# Designing a minibinder for cytochrome c

The target is cytochrome c from Pseudomonadota.

Target sequence: MQASLRISVVFCALAAAQIASAQDRSSIGAGAEVYQTHCAACHGERLVNTGSTFDLRRLRADERPRFDKATKEGKGQMPAWGGVLSAEEFDQLWAYVRSKADD

Starting binder sequence: MDEVKKMVYEIIKENEGKHTEAALKTYQSLFIFLSVLQRDFKRSSKDFSEEIKEIIRLKLMVHREFLSFANQ

Predicted starting complex, target first:
Amino acid sequence: MQASLRISVVFCALAAAQIASAQDRSSIGAGAEVYQTHCAACHGERLVNTGSTFDLRRLRADERPRFDKATKEGKGQMPAWGGVLSAEEFDQLWAYVRSKADD
Amino acid sequence: MDEVKKMVYEIIKENEGKHTEAALKTYQSLFIFLSVLQRDFKRSSKDFSEEIKEIIRLKLMVHREFLSFANQ
């Protein structure tokens, strides 16, 4: 009985880790689609910078507020996306940017 | 798509070379419009792959106008 309960607890913990990892990959995948549709023309395919815009791979992990402000309100030549993208889409976009960050 | 292409060409022709804040805001609005249209075509159950290719080409034309502001 005790050994069976311990095996079940480990199995549940492993299953939970797999679900969380799959959800992270889903957010990155959704973020890649958002990026391709709205950002890639200016910021480069798959975040490979073309030299004419800010290189998003240089954003640090703690710069989410900087990312949010610039994307939602616009910055310089970049239009404001706050009225176009949902909160979920901004989260997904951040997850994608973080997946390619060079920090 | 003929109407969208005509609109984009006319807007660029009207604003090219001006480098004013009004021209920049016009290009920004146009780029957002095209991005939303691209998303809508991509989400459709119908195959709009040719229309999406045209929209991407148009977005690149608008992006080149953004670059003209960076060179001023």

Every structure and binding outcome described here is a computational prediction, not a measurement.

## 1. Binder position 63

The binder's His63, in helix 3, rests against the target's Cys42. True or false: phenylalanine in place of His63 would cost the binder some predicted binding?

Result: False; predicted binding rises sharply, and this variant becomes the current lead. Phe63 touches both Cys42 and the target's Thr53. The binder's Phe69 gains contact with target Gln77, while its Phe66 loses a backbone hydrogen bond there. A larger, nonpolar ring probably covers the Cys42 patch better.

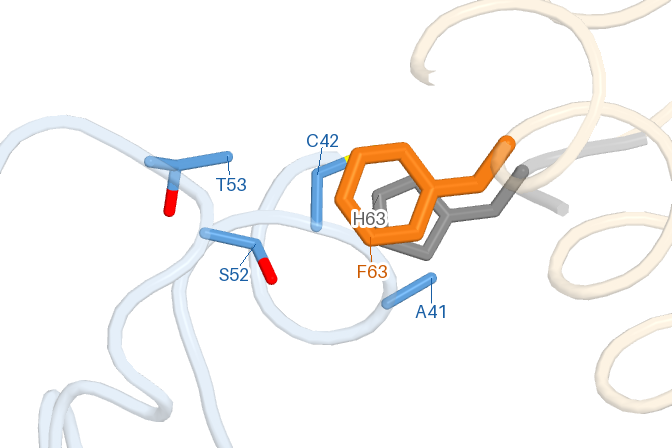
Phenylalanine (orange) in place of His63 (gray), with target Ala41, Cys42, Ser52 and Thr53 (blue). Only one of the repeated predictions is pictured each time, with dashes for its possible hydrogen bonds; the text goes by what most predictions agree on, which may be fewer bonds.

## 2. Binder position 38

The binder's Gln38, in helix 2, lies against target Thr37. Does isoleucine in place of Gln38 improve predicted recognition of the target?

Result: No, predicted recognition worsens greatly. Ile38 still touches Thr37, and the binder's Lys42 gains a hydrogen bond to it. However, Lys42 stops packing against target Glu33, and binder Phe69 leaves target Gln77. This spot may prefer a flexible, polar side chain to a branched, greasy one.

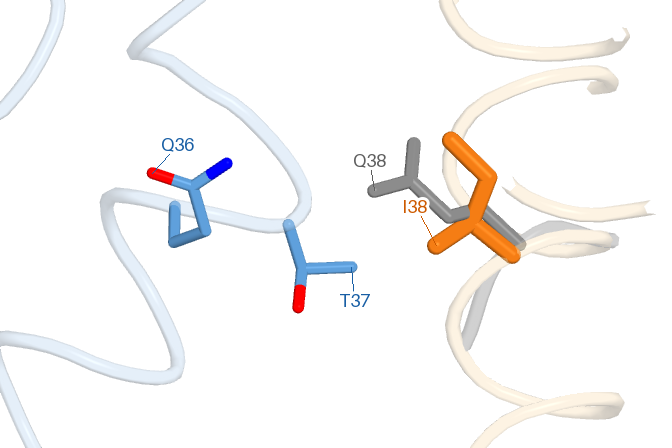
Isoleucine in place of Gln38, with target Gln36 and Thr37.

## 3. Binder position 66

The binder's Phe66, in helix 3, leans on target Gln77. How does predicted affinity change with leucine in place of Phe66?

Result: Predicted affinity rises, and the swap joins the current lead. Leu66 keeps the same partner, so the contacts do not explain the gain. The smaller side chain may simply fit more comfortably.

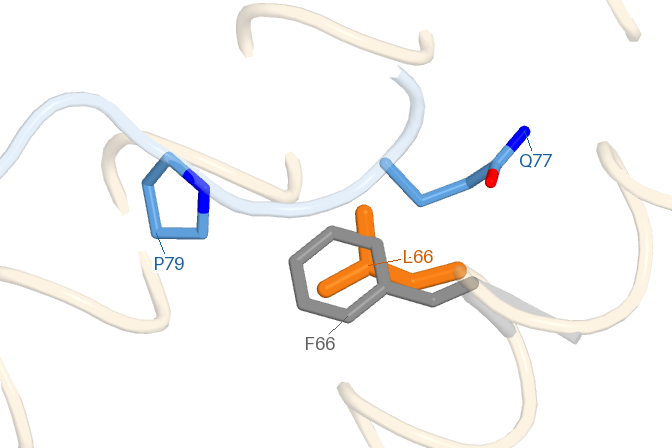
Leucine in place of Phe66, with target Gln77 and Pro79.

## 4. Binder position 60

The binder's Leu60, in helix 3, touches target Ala41. Is it true that histidine in place of Leu60 would leave predicted binding unaffected?

Result: Yes, predicted binding is essentially unaffected, and the current lead keeps leucine. His60 also touches Ala41, whose small methyl group seems content with either neighbor.

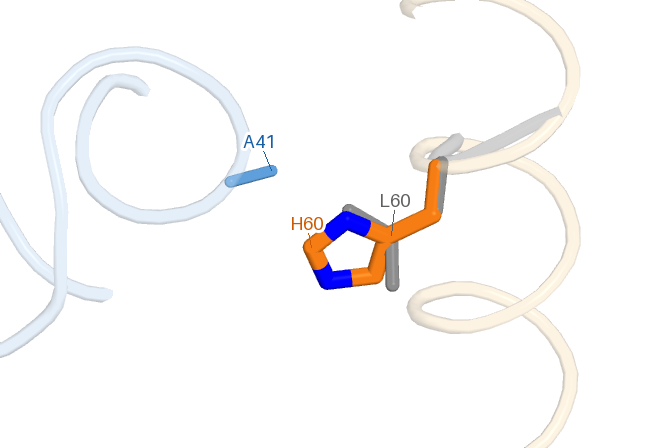
Histidine in place of Leu60, with target Ala41.

## 5. Binder position 56

The binder's Ile56, in helix 3, has no lasting contact with the target. In your opinion, does glutamate in place of Ile56 push predicted affinity up or down?

Result: Neither direction, the prediction suggests, so Ile56 stays. Glu56 brings a negative charge near target Glu45, and binder Gln38 loses touch with target Thr37. Any repulsion appears weak, perhaps because water screens it.

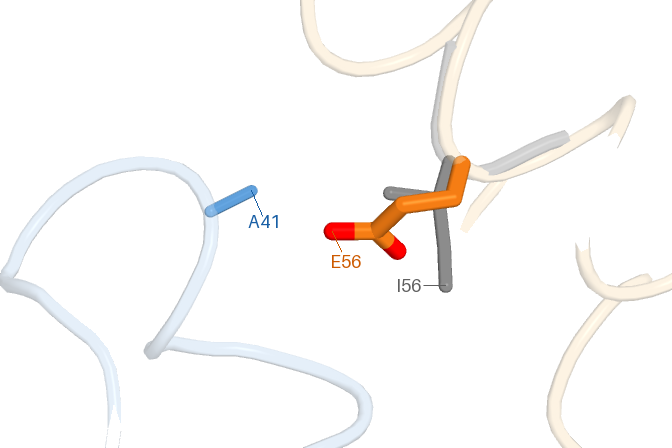
Glutamate in place of Ile56, with target Ala41.

## 6. Binder position 63

The current lead's Phe63 touches target Cys42 and Thr53. True or false: histidine in place of Phe63, now with Leu66 nearby, would cost some predicted binding?

Result: True, predicted binding is lost, and Phe63 stays. His63 reaches Cys42 but not Thr53. This reversal of variant 1 supports the idea that the patch prefers the larger, nonpolar ring.

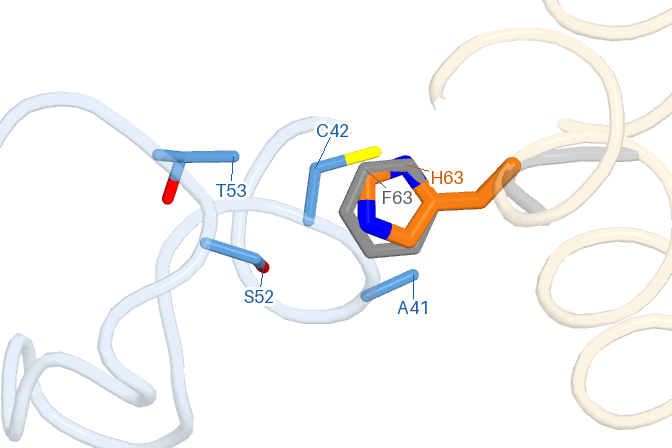
Histidine in place of Phe63, with target Ala41, Cys42, Ser52 and Thr53.

## 7. Binder position 28

The binder's Gln28, in helix 2, hydrogen-bonds to the backbone of target Gly76 and Gln77 and lies against Gln77 and Pro79. Does leucine in place of Gln28 improve predicted recognition?

Result: No, predicted recognition becomes far worse, and the swap is dropped. The binder no longer has a reliable placement on the target. Leucine's side chain cannot form hydrogen bonds, so the glutamine amide is probably an anchor on this loop.

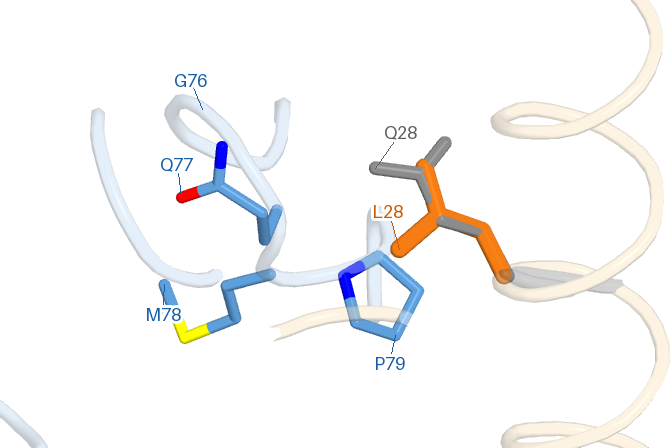
Leucine in place of Gln28, overlaid on the earlier pose, with target Gly76, Gln77, Met78 and Pro79.

## 8. Binder position 59

The binder's Lys59, in helix 3, hydrogen-bonds to the backbone of target Thr37 and brushes Ala41. What happens to predicted affinity with leucine in place of Lys59?

Result: Predicted affinity falls steeply, so Lys59 stays. Leu59 makes no lasting contact, and the binder shifts. Its Leu24, Leu60 and Phe63 leave target Gln77, Ala41 and Cys42, respectively. Instead, binder Lys5 bonds to the Thr37 backbone, and binder Tyr9 touches Cys42 and hydrogen-bonds to target Ser52. Lysine's long reach and terminal amine likely help fix the binder's orientation.

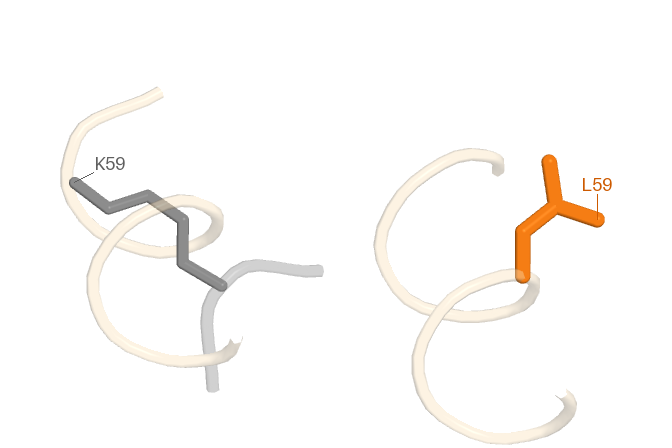
Leucine in place of Lys59, with the old binder overlaid on the new pose and no target residue near enough to draw.

## 9. Binder positions 19, 23 and 60

The binder's His19, in a loop, and Ala23, in helix 2, have no lasting target contact, while its Leu60 touches target Ala41. Is it true that tyrosine in place of His19, serine in place of Ala23 and histidine in place of Leu60 would together leave predicted binding unaffected?

Result: No, predicted binding rises, and all three swaps enter the current lead. Tyr19 and Ser23 make no lasting contact either, and His60 touches Ala41, so the contacts offer no explanation. His60 alone was neutral in variant 4, which hints at an indirect effect of the other swaps, though neither is tested alone.

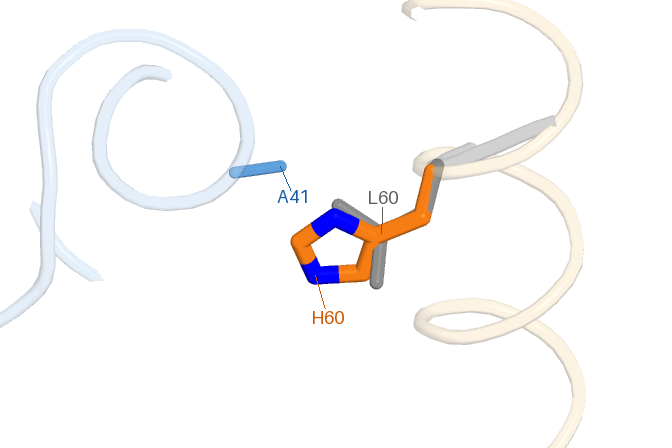
Histidine in place of Leu60, with target Ala41.

## 10. Binder positions 32, 39 and 59

In helix 2, the binder's Ile32 sits against target Pro79, Trp81 and Val84, and its Arg39 against target His38. Binder Lys59 holds target Thr37 and Ala41. Would you expect valine in place of Ile32, aspartate in place of Arg39 and histidine in place of Lys59 to push predicted affinity up or down?

Result: Down, and by a large predicted margin; none is kept. No dependable pose emerges. All three side chains are shorter and may fall short of their partners, and one reverses a charge, but their effects cannot be separated.

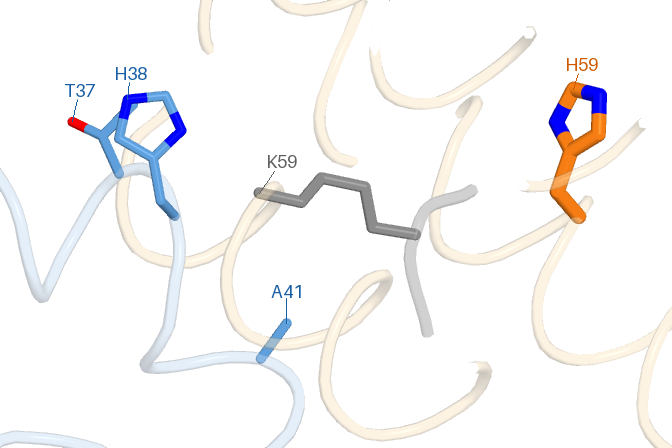
Histidine in place of Lys59, overlaid on the earlier pose, with target Thr37, His38 and Ala41.

## 11. Binder positions 35, 43 and 69

In helix 2, the binder's Ser35 hydrogen-bonds to target His38 and the Thr37 backbone and touches Trp81, while its Arg43 forms a salt bridge with target Glu89. Binder Phe69, in helix 3, touches target Gln77. True or false: proline in place of Ser35, tyrosine in place of Arg43 and histidine in place of Phe69 would cost some predicted binding?

Result: True, much predicted binding is lost, and the current lead stands. The binder's position becomes uncertain. Proline lacks serine's hydroxyl and tends to disrupt helices, and tyrosine cannot form the salt bridge. Any of the three swaps could contribute.

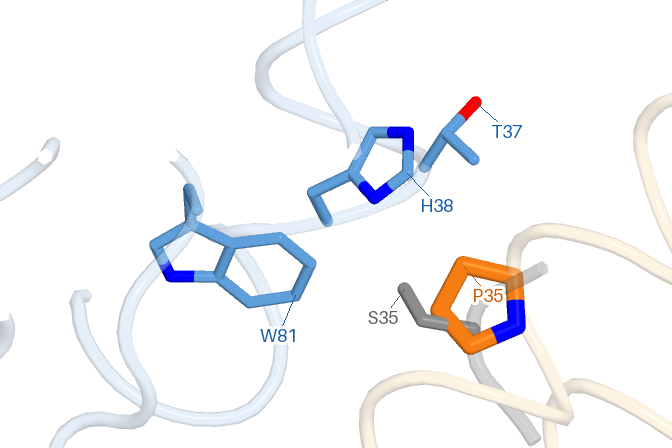
Proline in place of Ser35, with target Thr37, His38 and Trp81.

## 12. Binder positions 36, 59 and 63

The binder's Val36, in helix 2, only grazes target Val84. Its Lys59 holds target Thr37 and Ala41, and its Phe63 covers target Cys42 and Thr53. Do phenylalanine in place of Val36, leucine in place of Lys59 and methionine in place of Phe63 improve predicted recognition?

Result: No, predicted recognition worsens greatly, and the swaps are discarded. No trustworthy pose is found. Leu59 was very costly alone in variant 8 and may be enough to explain this, so little is learned about the other two.

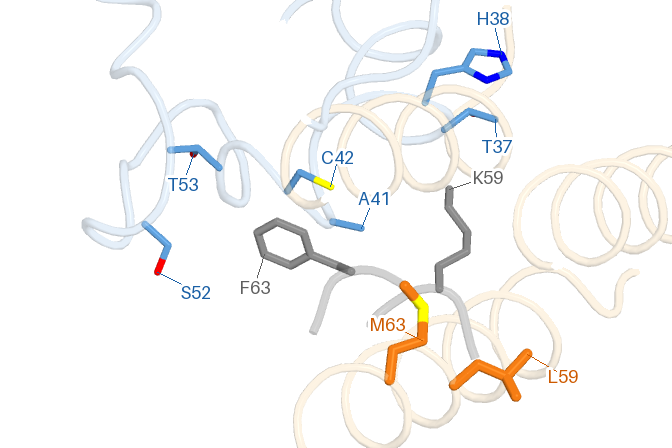
Leucine in place of Lys59 and methionine in place of Phe63, overlaid on the earlier pose, with target Thr37, His38, Ala41, Cys42, Ser52 and Thr53.

## 13. Binder position 69

The binder's Phe69 rests on target Gln77. What change in predicted affinity follows from serine in place of Phe69?

Result: Predicted affinity falls, so Phe69 stays. Ser69 hardly reaches Gln77, and binder Ser35 loses its hydrogen bond to target His38. The bulky ring probably supplies contact surface that serine cannot.

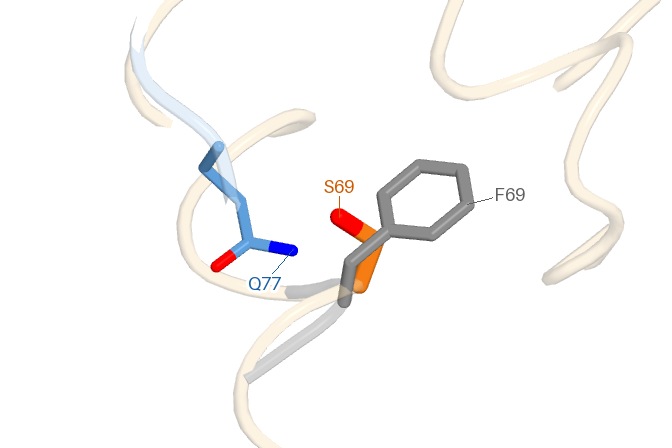
Serine in place of Phe69, with target Gln77.

## 14. Binder positions 31, 36 and 39

In helix 2, the binder's Phe31 spans target Ala41, Cys42 and Trp81, its Val36 grazes target Val84, and its Arg39 touches target His38. Is it true that isoleucine in place of Phe31, isoleucine in place of Val36 and phenylalanine in place of Arg39 would leave predicted binding unaffected?

Result: No, predicted binding drops sharply, and none is adopted. Ile31 touches target Pro79 and Trp81 but misses Ala41 and Cys42. Ile36 meets Val84, and Phe39 only skims target Thr37. Binder His60 gains a hydrogen bond to the Ala41 backbone, but binder Ser35 loses both of its hydrogen bonds and binder Arg43 its salt bridge. Together, the swaps seem to unseat helix 2.

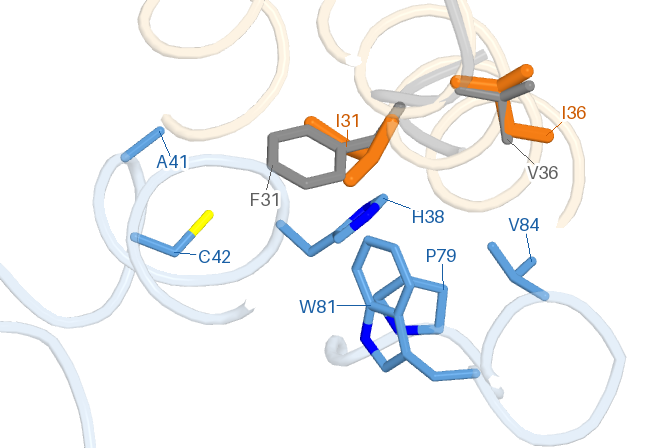
Isoleucine in place of both Phe31 and Val36, with target His38, Ala41, Cys42, Pro79, Trp81 and Val84.

## 15. Binder position 63

The binder's Phe63 lies over target Cys42 and Thr53. In your view, does lysine in place of Phe63 push predicted affinity up or down?

Result: The prediction is steeply down, and Phe63 remains. The binder finds no convincing pose. Lysine removes the ring and brings a charge to an uncharged patch, which, like the histidine results, suggests a preference for nonpolar bulk.

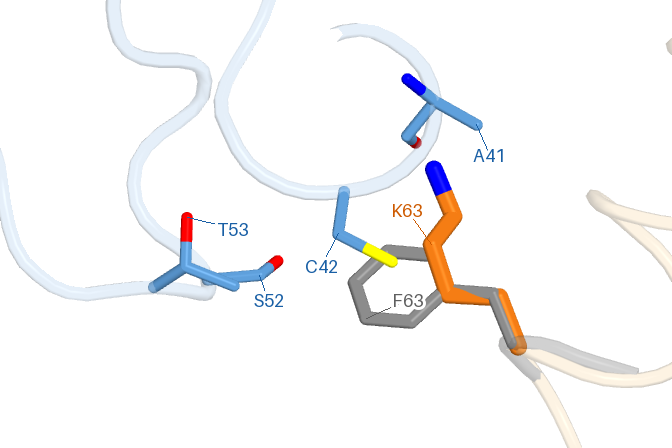
Lysine in place of Phe63, overlaid on the earlier pose, with target Ala41, Cys42, Ser52 and Thr53.

## 16. Binder position 32

The binder's Ile32 nestles against target Pro79, Trp81 and Val84. True or false: threonine in place of Ile32 would cost some predicted binding?

Result: True, the predicted loss is large, and Ile32 stays. No reliable pose remains. Threonine is branched like isoleucine but smaller and polar, so it probably underfills this hydrophobic cluster and leaves a hydroxyl poorly matched.

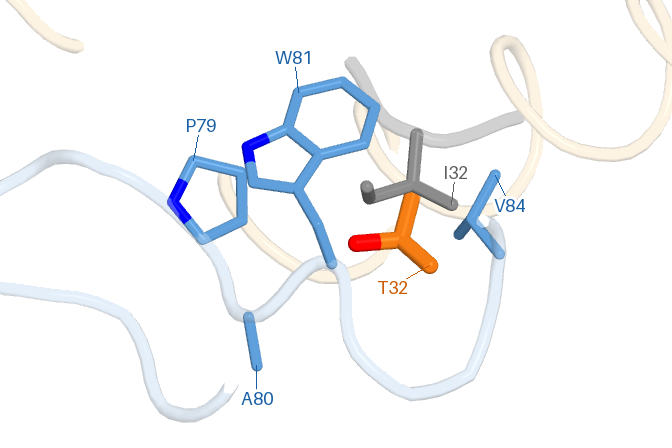
Threonine in place of Ile32, with target Pro79, Ala80, Trp81 and Val84.

## 17. Binder position 31

The binder's Phe31 contacts target Ala41, Cys42 and Trp81. Does tryptophan in place of Phe31 improve predicted recognition?

Result: No, predicted recognition is far worse, so Phe31 stays. Trp31 keeps those partners and adds a hydrogen bond to the backbone of target His38. Yet binder Ser35 trades its hydrogen bonds to target Thr37 and His38 for simple contact with His38, and binder Arg39 loses touch with His38. The larger ring likely disturbs the neighboring polar contacts.

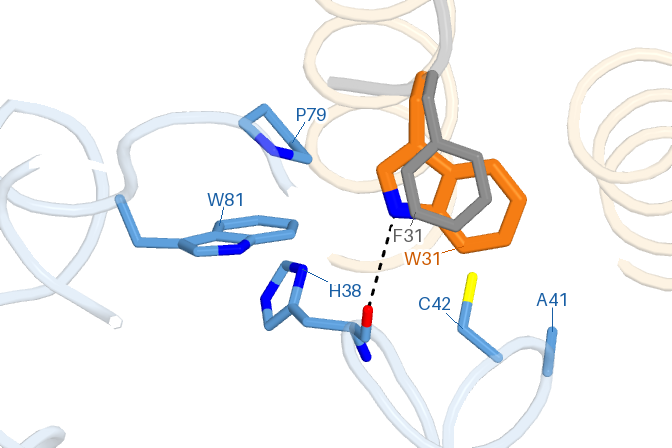
Tryptophan in place of Phe31, with target His38, Ala41, Cys42, Pro79 and Trp81.

## 18. Binder position 60

The current lead's His60 touches target Ala41. How does predicted affinity respond to leucine in place of His60?

Result: Predicted affinity holds steady, and the current lead keeps histidine. Leu60 touches Ala41 too, although binder Phe31 loses that contact. As in variant 4, the two residues appear interchangeable.

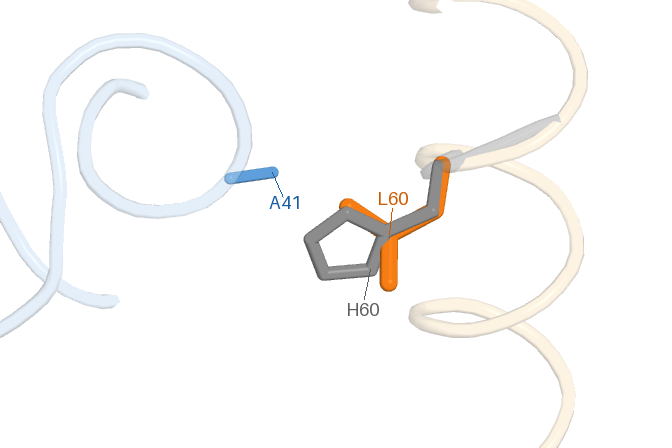
Leucine in place of His60, with target Ala41.

## What this target wants from a binder

The best design is variant 9, which differs from the start by Tyr19, Ser23, His60, Phe63 and Leu66. It is predicted to bind far better than the starting binder, with a confidently modelled interface.

Final binder sequence: MDEVKKMVYEIIKENEGKYTEASLKTYQSLFIFLSVLQRDFKRSSKDFSEEIKEIIRLKHMVFRELLSFANQ

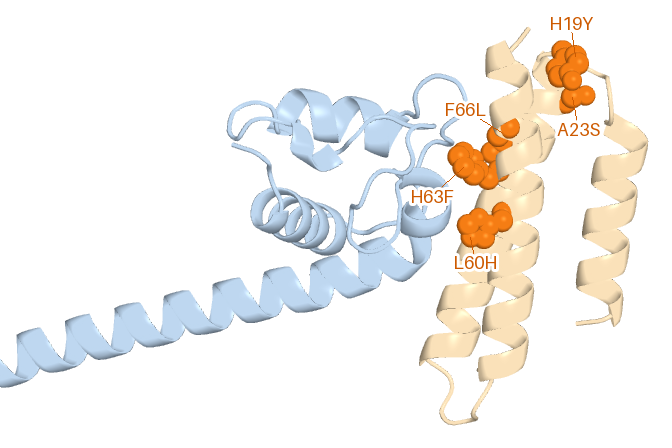
The final complex, with the target pale blue, the binder pale orange and the side chains that differ from the start as orange spheres.

The predictions favor nonpolar side chains of the right size on binder helices 2 and 3: Phe31 against target Ala41, Cys42 and Trp81, Ile32 against target Pro79, Trp81 and Val84, and Phe63 over target Cys42 and Thr53. Beside target Gln77, they prefer leucine to phenylalanine at binder position 66, and phenylalanine to serine at 69.

They also favor polar side chains that reach the target's backbone: binder Gln28 to Gly76 and Gln77, and binder Lys59 to Thr37. The hydrogen bonds from binder Ser35 to target Thr37 and His38 look worth preserving, as do the salt bridges from binder Lys42 and Arg43 to target Glu33 and Glu89, though none of these three residues is swapped alone. Binder positions 56 and 60 tolerate the swaps tried.

The predictions argue against greasy replacements at binder positions 28, 38 and 59, polar or charged ones at 32 and 63, and a larger ring at 31. A new contact is no guarantee of better predicted binding when it comes at the expense of neighboring ones.